A phenylalanine on a loop near the C-terminus is the landmark of this site, an aromatic ring with acidic residues close by and a proline-bearing helix alongside. It belongs to our target, the putative malonic semialdehyde reductase RutE from bacteria.

Target sequence: MDDKDKVDIEAQETIRKVRDEISLLDAAGRQLIFTGARTFNGWLEEKVSNEQLREIYDLMKMCPTSGNCCPIRIKFLTTDEAKQKLEPILNEPNRAKTMLAPVIAIFGNDHKFFEHNDFFAPHRPGVIRNRMEENPDLVLPWANLNGTLQAAYFILAVRAVGLDAGPMQGLNKAKADEVFWSGTDIKTNFVCSIGRGDEDTVFKRLPRFEFNEVCEII

Starting minibinder, 94 residues: ETIEEEIDRIAEESPGDEYEFRRRILRFLIKRRHELNKERVARILKRVRKRYGDAKYRILRSALAAVKAMTGNPFFNGDDDDDDDDDDDDSFDF

The predicted pose of the binder on its target:
């Protein structure tokens, strides 16, 4: 039996074991992640540990991306010095509330993600790299789509570890690139506050479309 | 107690502590948001700048802008379409 076949069989057996033990996320889990979760705009003083940040990343890294390209890059701002660099870059309505958060994540999209092709797709060396080099107009849509998928997964991961998220896009991205991503091919996507949300700062939930308004079964 | 008197109390009870002023002022403005309008916001900002200085003024201005934005998009703050005017334009749309 080839070592490749053995590794594939082990992955298949792992899936069978997981399915035998877990059929669906229960109602409490769905509330934690979705129906009972809110975007927070105010923060309590409870700290967030580096261990919690590593746990969030370890959950988020399971996000599916095109060709496993994984273009997200993250800086966690945990010190007052780092946060103060961000404050003037934020649009006015985002400054006071963001500075309350114990941690801020800055999400960037790596526009050279394809250079890691032999790492993320070792079974197809050079394939995605050559495609992007031959079709450079594909780089921006790929980086943005997959980086935003990963950032959305990150928000779910924050909730899954019992913390609250406050994502926001109101910032000067060009200045953020200059301050946080200088000398790289990484472009700012958006930022997310992380901490324990202040329940006194939530409003009534805004409406969502009904299924038949935006979905069609065909 | 008037919204102006409460803001004075918050500012005076948070001397030199920008974090505490941010936390308390944001909670307060959310609680009393229905009492805010363009004219009152302008008076409050002018009052705080004159009485307590530029640091608390900038914090209050940001908190008021946040309250304005929170009446809209709860996931992404969409206030970047009217914010080129910085620290001079305190317009509030209710």
């Amino acid at each position: 039996m080839d070592d490749k076949d053995k590794v594939d069989i082990e992955a298949q057996e792992t899936i069978r074991k997981v399915r035998d033990e877990i059929s669906l996320l229960d109602a409490a889990g769905r509330q934690l992640i979705f129906t009972g979760a809110r975007t927070f705009n105010g923060w309590l003083e409870e700290k967030v540990s580096n261990e919690q940040l590593r746990e969030i990343y370890d959950l988020m890294k399971m996000c599916p991306t095109s060709g496993n390209c994984c273009p997200i890059r993250i800086k966690f701002l945990t010190t007052d010095e780092a946060k103060q660099k961000l404050e003037p870059i934020l649009n006015e309505p985002n400054r006071a509330k963001t500075m309350l958060a114990p941690v801020i994540a800055i999400f960037g999209n790596d526009h050279k993600f394809f250079e890691h092709n032999d790492f993320f797709a070792p079974h197809r060396p050079g394939v995605i790299r050559n495609r992007m080099e031959e079709n450079p107009d594909l780089v921006l849509p790929w980086a943005n789509l997959n980086g935003t998928l990963q950032a959305a997964y990150f928000i779910l991961a924050v909730r899954a570890v019992g913390l609250d998220a406050g994502p926001m896009q109101g910032l000067n991205k060009a200045k953020a690139d200059e301050v946080f991503w200088s000398g790289t091919d990484i472009k700012t996507n958006f930022v997310c506050s992380i901490g324990r949300g202040d329940e006194d700062t939530v409003f009534k939930r805004l409406p969502r479309f009904e299924f038949n308004e935006v979905c069609e079964i065909i | 107690e008037t919204i102006e008197e409460e803001i004075d109390r918050i500012a005076e009870e948070s001397p030199g502590d920008e974090y505490e002023f941010r936390r308390r002022i944001l909670r307060f403005l959310i609680k009393r948001r229905h009492e805010l309008n363009k004219e009152r916001v302008a008076r409050i900002l002018k009052r705080v700048r004159k009485r307590y200085g530029d640091a608390k003024y900038r914090i209050l201005r940001s908190a008021l802008a946040a309250v304005k934005a929170m009446t809209g998009n709860p996931f992404f703050n969409g206030d970047d379409d009217d914010d080129d005017d910085d620290d001079d334009d305190d317009s509030f749309d209710f």

All structures and outcomes here are a model's predictions, plausible but never checked by measurement.

At the start, binder helix 4 lies against target E92, P93 and A96, while binder helix 2 runs from target L100 to that phenylalanine, F203. The binder ends in a long, aspartate-rich tail. Mutations always refer to the binder, and each variant is built on the running best.

## Variant 1: A66F

Binder A66, on helix 4, rests against target P93. The complex bearing A66F is predicted to be tighter than the starting one, and becomes the running best. The ring keeps P93 and also reaches target N41, K97 and F203, while binder M70 gives up N41. It probably fills a gap between the target's helix and loops that a methyl group cannot span.

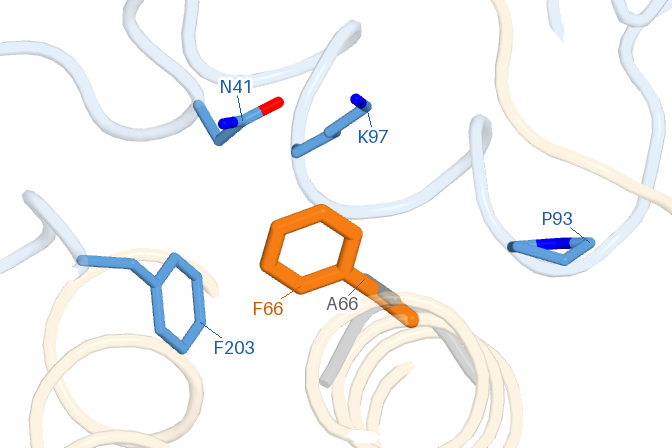
A66F, with the old side chain gray, the new one orange, and target N41, P93, K97 and F203 blue. These views use one predicted model apiece and draw its polar contacts as dashes; the text counts only contacts that most of the models share.

## Variant 2: R27Y+D90N+F92L

On helix 2, binder R27 forms salt bridges with target D198 and D200. In the tail, D90 grazes target N91, and F92 lies on target P93 and N94. This combination weakens predicted affinity and is dropped. Neither Y27 nor N90 finds a steady partner, and L92 only brushes target Q169. Lost charge pairing and lost aromatic packing could both contribute.

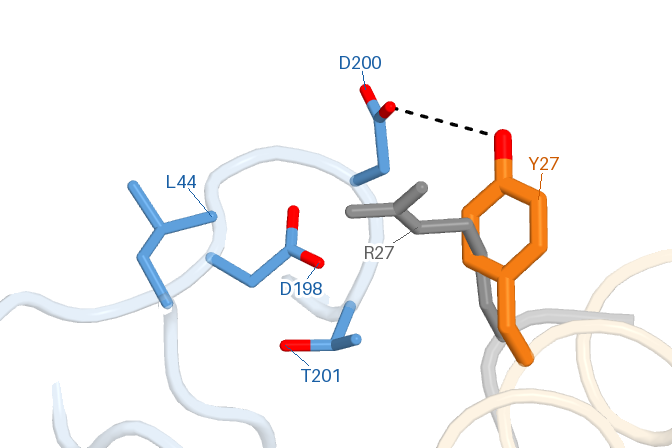
R27Y beside target L44, D198, D200 and T201.

## Variant 3: S62I+D86K

Binder S62, on helix 4, hydrogen-bonds to the backbone of target E92, R95 and A96, while tail residue D86 skims E92. With both mutated, predicted binding goes down sharply, so the running best stands. I62 leans on target R95 and A96 without those bonds, K86 has no lasting contact, and binder R22 loses its packing. I suspect the serine, since a branched hydrocarbon cannot satisfy backbone polar groups, but the pair does not isolate it.

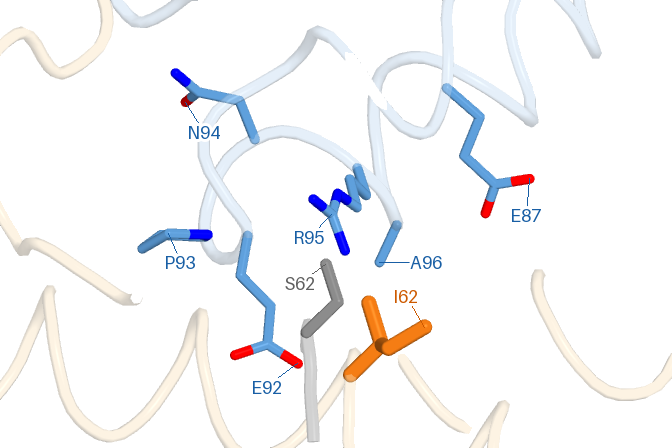
S62I among target E87 and E92 through A96.

## Variant 4: R22K+D87E+D93H

Binder R22, on helix 2, pairs with target E87 and lies across A96, M99 and L100. In the tail, D87 has no steady partner and D93 just reaches target P167. The mutated binder is expected to underperform the running best by a wide margin, and is set aside. The model cannot place it reliably, so there are no contacts to explain the loss.

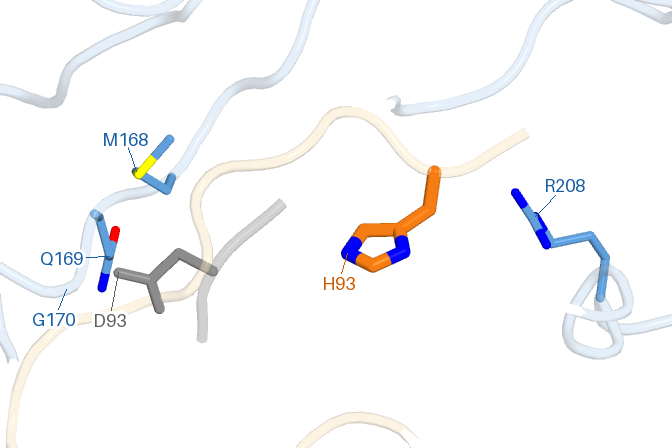
D93H, superimposed on the earlier pose, with target M168, Q169, G170 and R208.

## Variant 5: R22S+F94D

Binder R22, the partner of target E87, now shrinks to serine, and the terminal F94, which sits on target P167 and F190, turns acidic. The modelled complex is likely tighter, and both mutations carry forward.

D94 makes a salt bridge with target R38 and hydrogen bonds to the backbone of T39 and L206. S22 hardly reaches target A96 and L100, but binder R23 picks up target W43 and E45, as binder Y19 leaves E45 and binder L26 leaves target K97. A polar anchor for the tail plausibly outweighs the lost contacts, though neither mutation is tested alone.

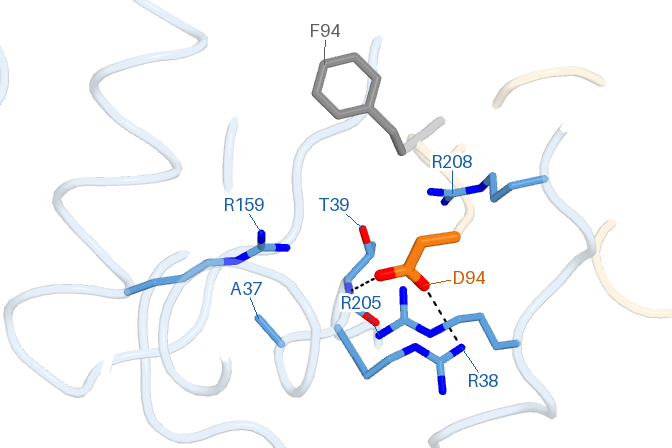
F94D, with the old binder superimposed on the new pose, near target R38, T39, R159, R205 and R208.

## Variant 6: D87N

Binder D87, in the tail, now grazes target P93. Swapping it for the amide leaves predicted affinity about as it is, and the change is not kept. N87 makes no steady contact, suggesting that this charge contributes little.

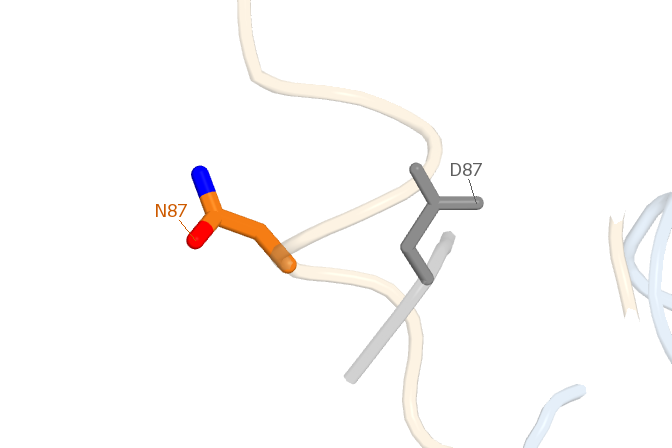
D87N, with no target residue near enough to draw.

## Variant 7: Y19Q+R23V+D93Y

On helix 2, binder Y19 hydrogen-bonds to target D80, and binder R23 bonds to the target's W43 backbone and pairs with E45. Tail residue D93 skims target L206 and R208. Computed binding goes down, and the variant is discarded. Q19 and V23 both settle on target L100, and Y93 on target F203 and L206, while binder I30, R33 and F66 all lose F203. The new packing apparently fails to repay the lost polar bonds and the helices' hold on that ring.

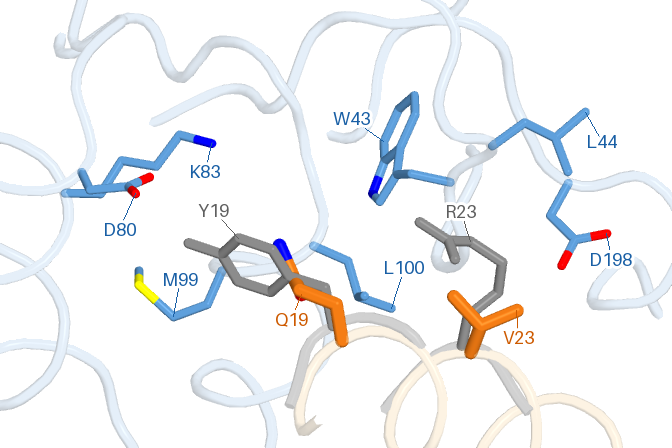
R23V and Y19Q with target W43, L44, D80, K83, M99 and L100.

## Variant 8: D89S

Binder D89, in the tail, lightly touches target Q169 and G170. The binder with D89S is predicted to roughly match the running best, which stays. S89 also brushes target P93 and N94, but all its contacts are glancing, presumably too slight to matter.

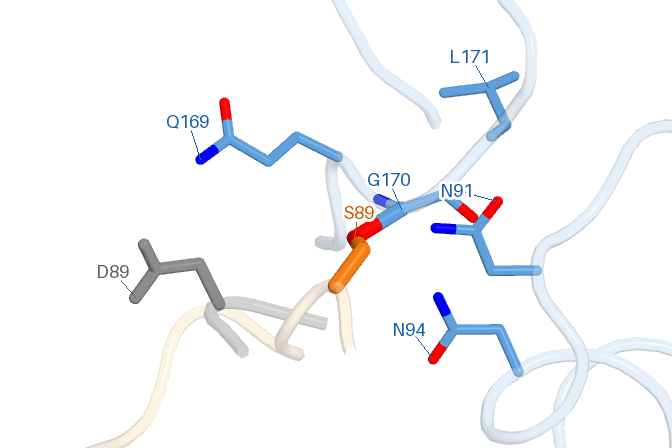
D89S near target N91, N94, Q169, G170 and L171.

## Variant 9: A63H+A65L+D89S

The same tail mutation, next to target Q169 and G170, joins two on helix 4, where A63 has no steady contact and A65 rests on target E92 and P93. This complex is predicted to be tighter, and becomes the running best.

H63 reaches target A96 and K97, L65 covers the alanine's partners with a larger side chain, and S89 forms a main-chain hydrogen bond with target G170. Binder Y19 moves from target D80 back to E45 and the L100 backbone, and binder R23 releases target W43 and E45. Since D89S alone changes little, fuller packing by helix 4 is the likelier cause, although the serine's new bond may help in this setting.

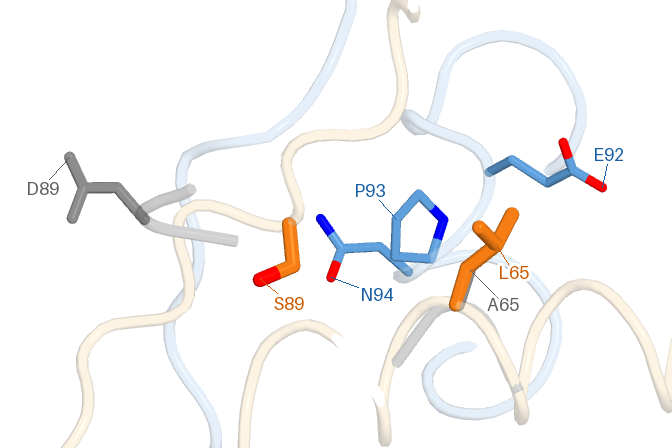
D89S and A65L with target E92, P93 and N94.

## Variant 10: R33A+D86N

Binder R33, on helix 2, lies against target F203, and tail residue D86 grazes target N91. The pair greatly weakens predicted affinity and is not kept. No dependable binding geometry emerges. Arginine often stacks well on aromatic rings, so its truncation is my first guess, but D86N cannot be excluded.

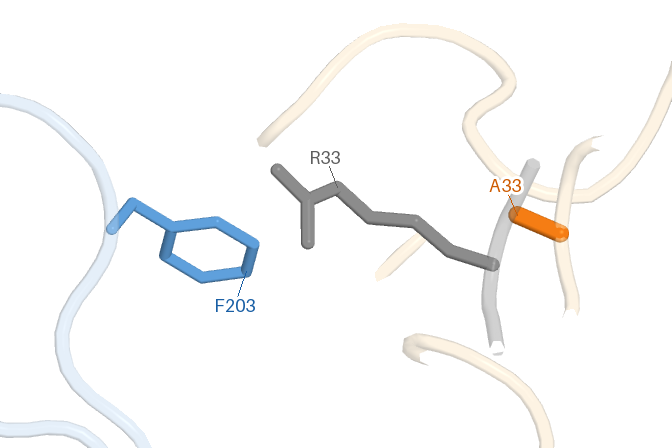
R33A, superimposed on the earlier pose, beside target F203.

## Variant 11: I30V

Binder I30, on helix 2, contacts target T201 and F203. With I30V, modelled binding stays put, and so does the running best. Valine keeps both partners, and binder T71 also meets F203, so the extra carbon seems dispensable.

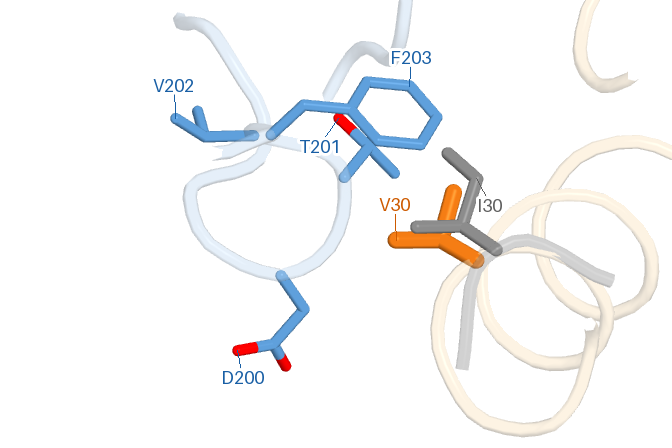
I30V against target D200, T201, V202 and F203.

## Variant 12: R61K+D90G

Binder R61, on helix 4, forms a salt bridge with target E92, and tail residue D90 bonds backbone to backbone with target Q169. This binder is expected to perform about as well as the running best, and is not adopted. Both interactions survive, though binder S62 loses its packing against E92. That seems reasonable, as lysine keeps the charge and a main-chain bond needs no side chain.

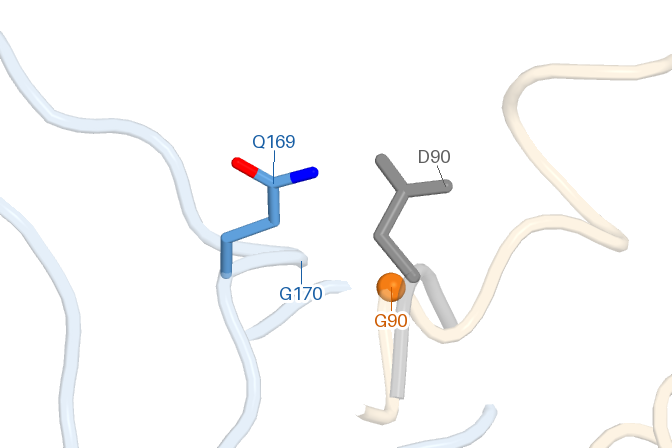
D90G beside target Q169 and G170.

## Variant 13: R27Y+F66M

Binder R27 lies on target D198 and D200, pairing with the former, while binder F66 sits among target N41, P93, K97 and F203. The predicted complex is far looser, and the variant is dropped. Y27 now grazes target E213, M66 meets target F209 and V214, and binder R33 leaves F203, which suggests that the binder has slid. Both variants containing R27Y fare poorly, but neither isolates it, and losing the F66 ring probably matters too.

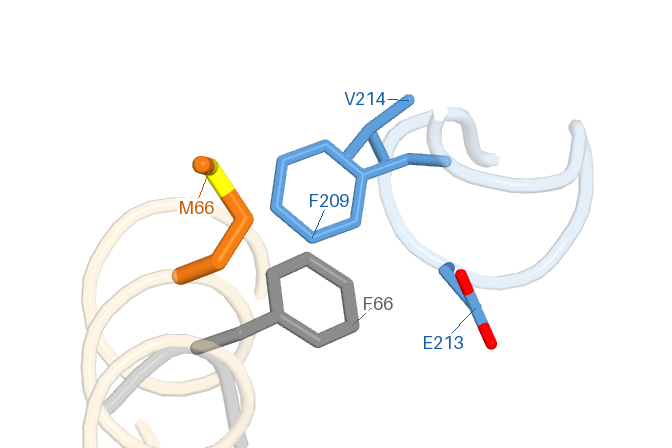
F66M, with the old binder superimposed on the new pose, near target F209, E213 and V214.

## Variant 14: I30V+M70E+D87N

Binder M70, on helix 4, touches target F203. Binder I30 touches target T201 and F203, and D87 in the tail has no steady partner. Together the mutations cut predicted affinity severely, and none is kept. The model finds no convincing placement. I30V and D87N each change little alone, the latter in an earlier design, so suspicion falls on M70E, which would put a carboxylate against an aromatic ring near acidic target residues.

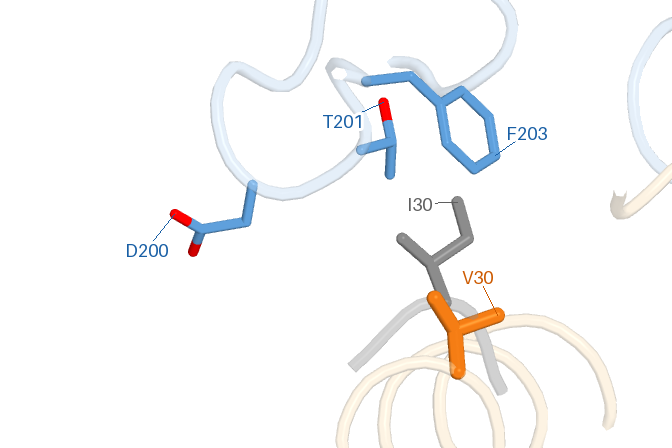
I30V, superimposed on the earlier pose, with target D200, T201 and F203.

## Variant 15: Y19R+R61K+F92Y

Binder Y19 contacts target E45 and L100, and binder R61 pairs with target E92. In the tail, F92 lies on target P167, M168, Q169 and F190. Predicted binding stays about level, so the running best is unchanged. K61 keeps the salt bridge, and Y92 keeps the packing while adding a hydrogen bond to Q169. R19 pairs with target D80 but approaches the like-charged K83, and binder R23 regains target W43 and E45. Gains and costs may simply cancel.

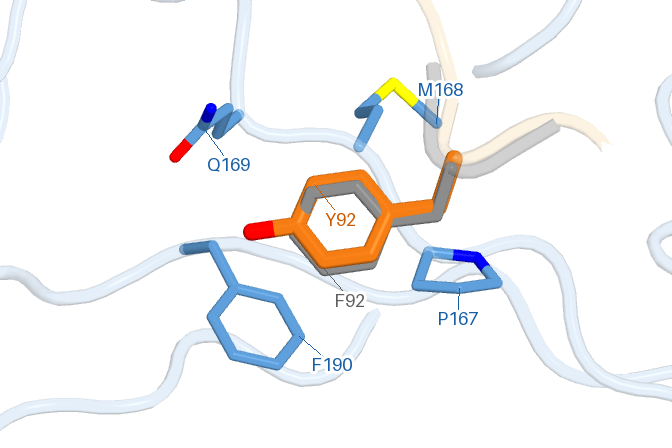
F92Y among target P167, M168, Q169 and F190.

## What this target wants

The best design overall is variant 9, carrying R22S+A63H+A65L+A66F+D89S+F94D. It is predicted to bind far better than the start, with a confidently modelled interface.

Final sequence: ETIEEEIDRIAEESPGDEYEFSRRILRFLIKRRHELNKERVARILKRVRKRYGDAKYRILRSHLLFVKAMTGNPFFNGDDDDDDDDDDSDSFDD

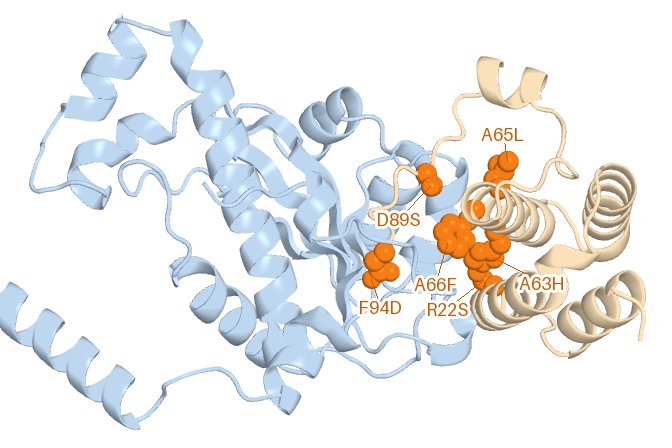
The final complex, with the target pale blue, the binder pale orange and side chains that differ from the start as orange spheres.

The predictions favor an aromatic ring at binder position 66, bridging target P93 and F203, with binder M70, R33 and an isoleucine or valine at 30 also gathered around F203. Along the target's helix, they favor a small hydrogen-bonding serine at binder position 62 and, taken together, fuller side chains at 63 and 65. Arginine at binder 27 complements target D198, and either arginine or lysine at 61 suits target E92. In the binder's tail, they favor an aromatic at 92 against target P167 and F190, an acid at 94 facing target R38, and main-chain bonds from 89 and 90.

The changes to avoid, all inferred from combined mutations, are a bulky hydrophobe at binder 62, an acid at 70, loss of the arginines at 27 or 33, and anything that draws the helices off target F203.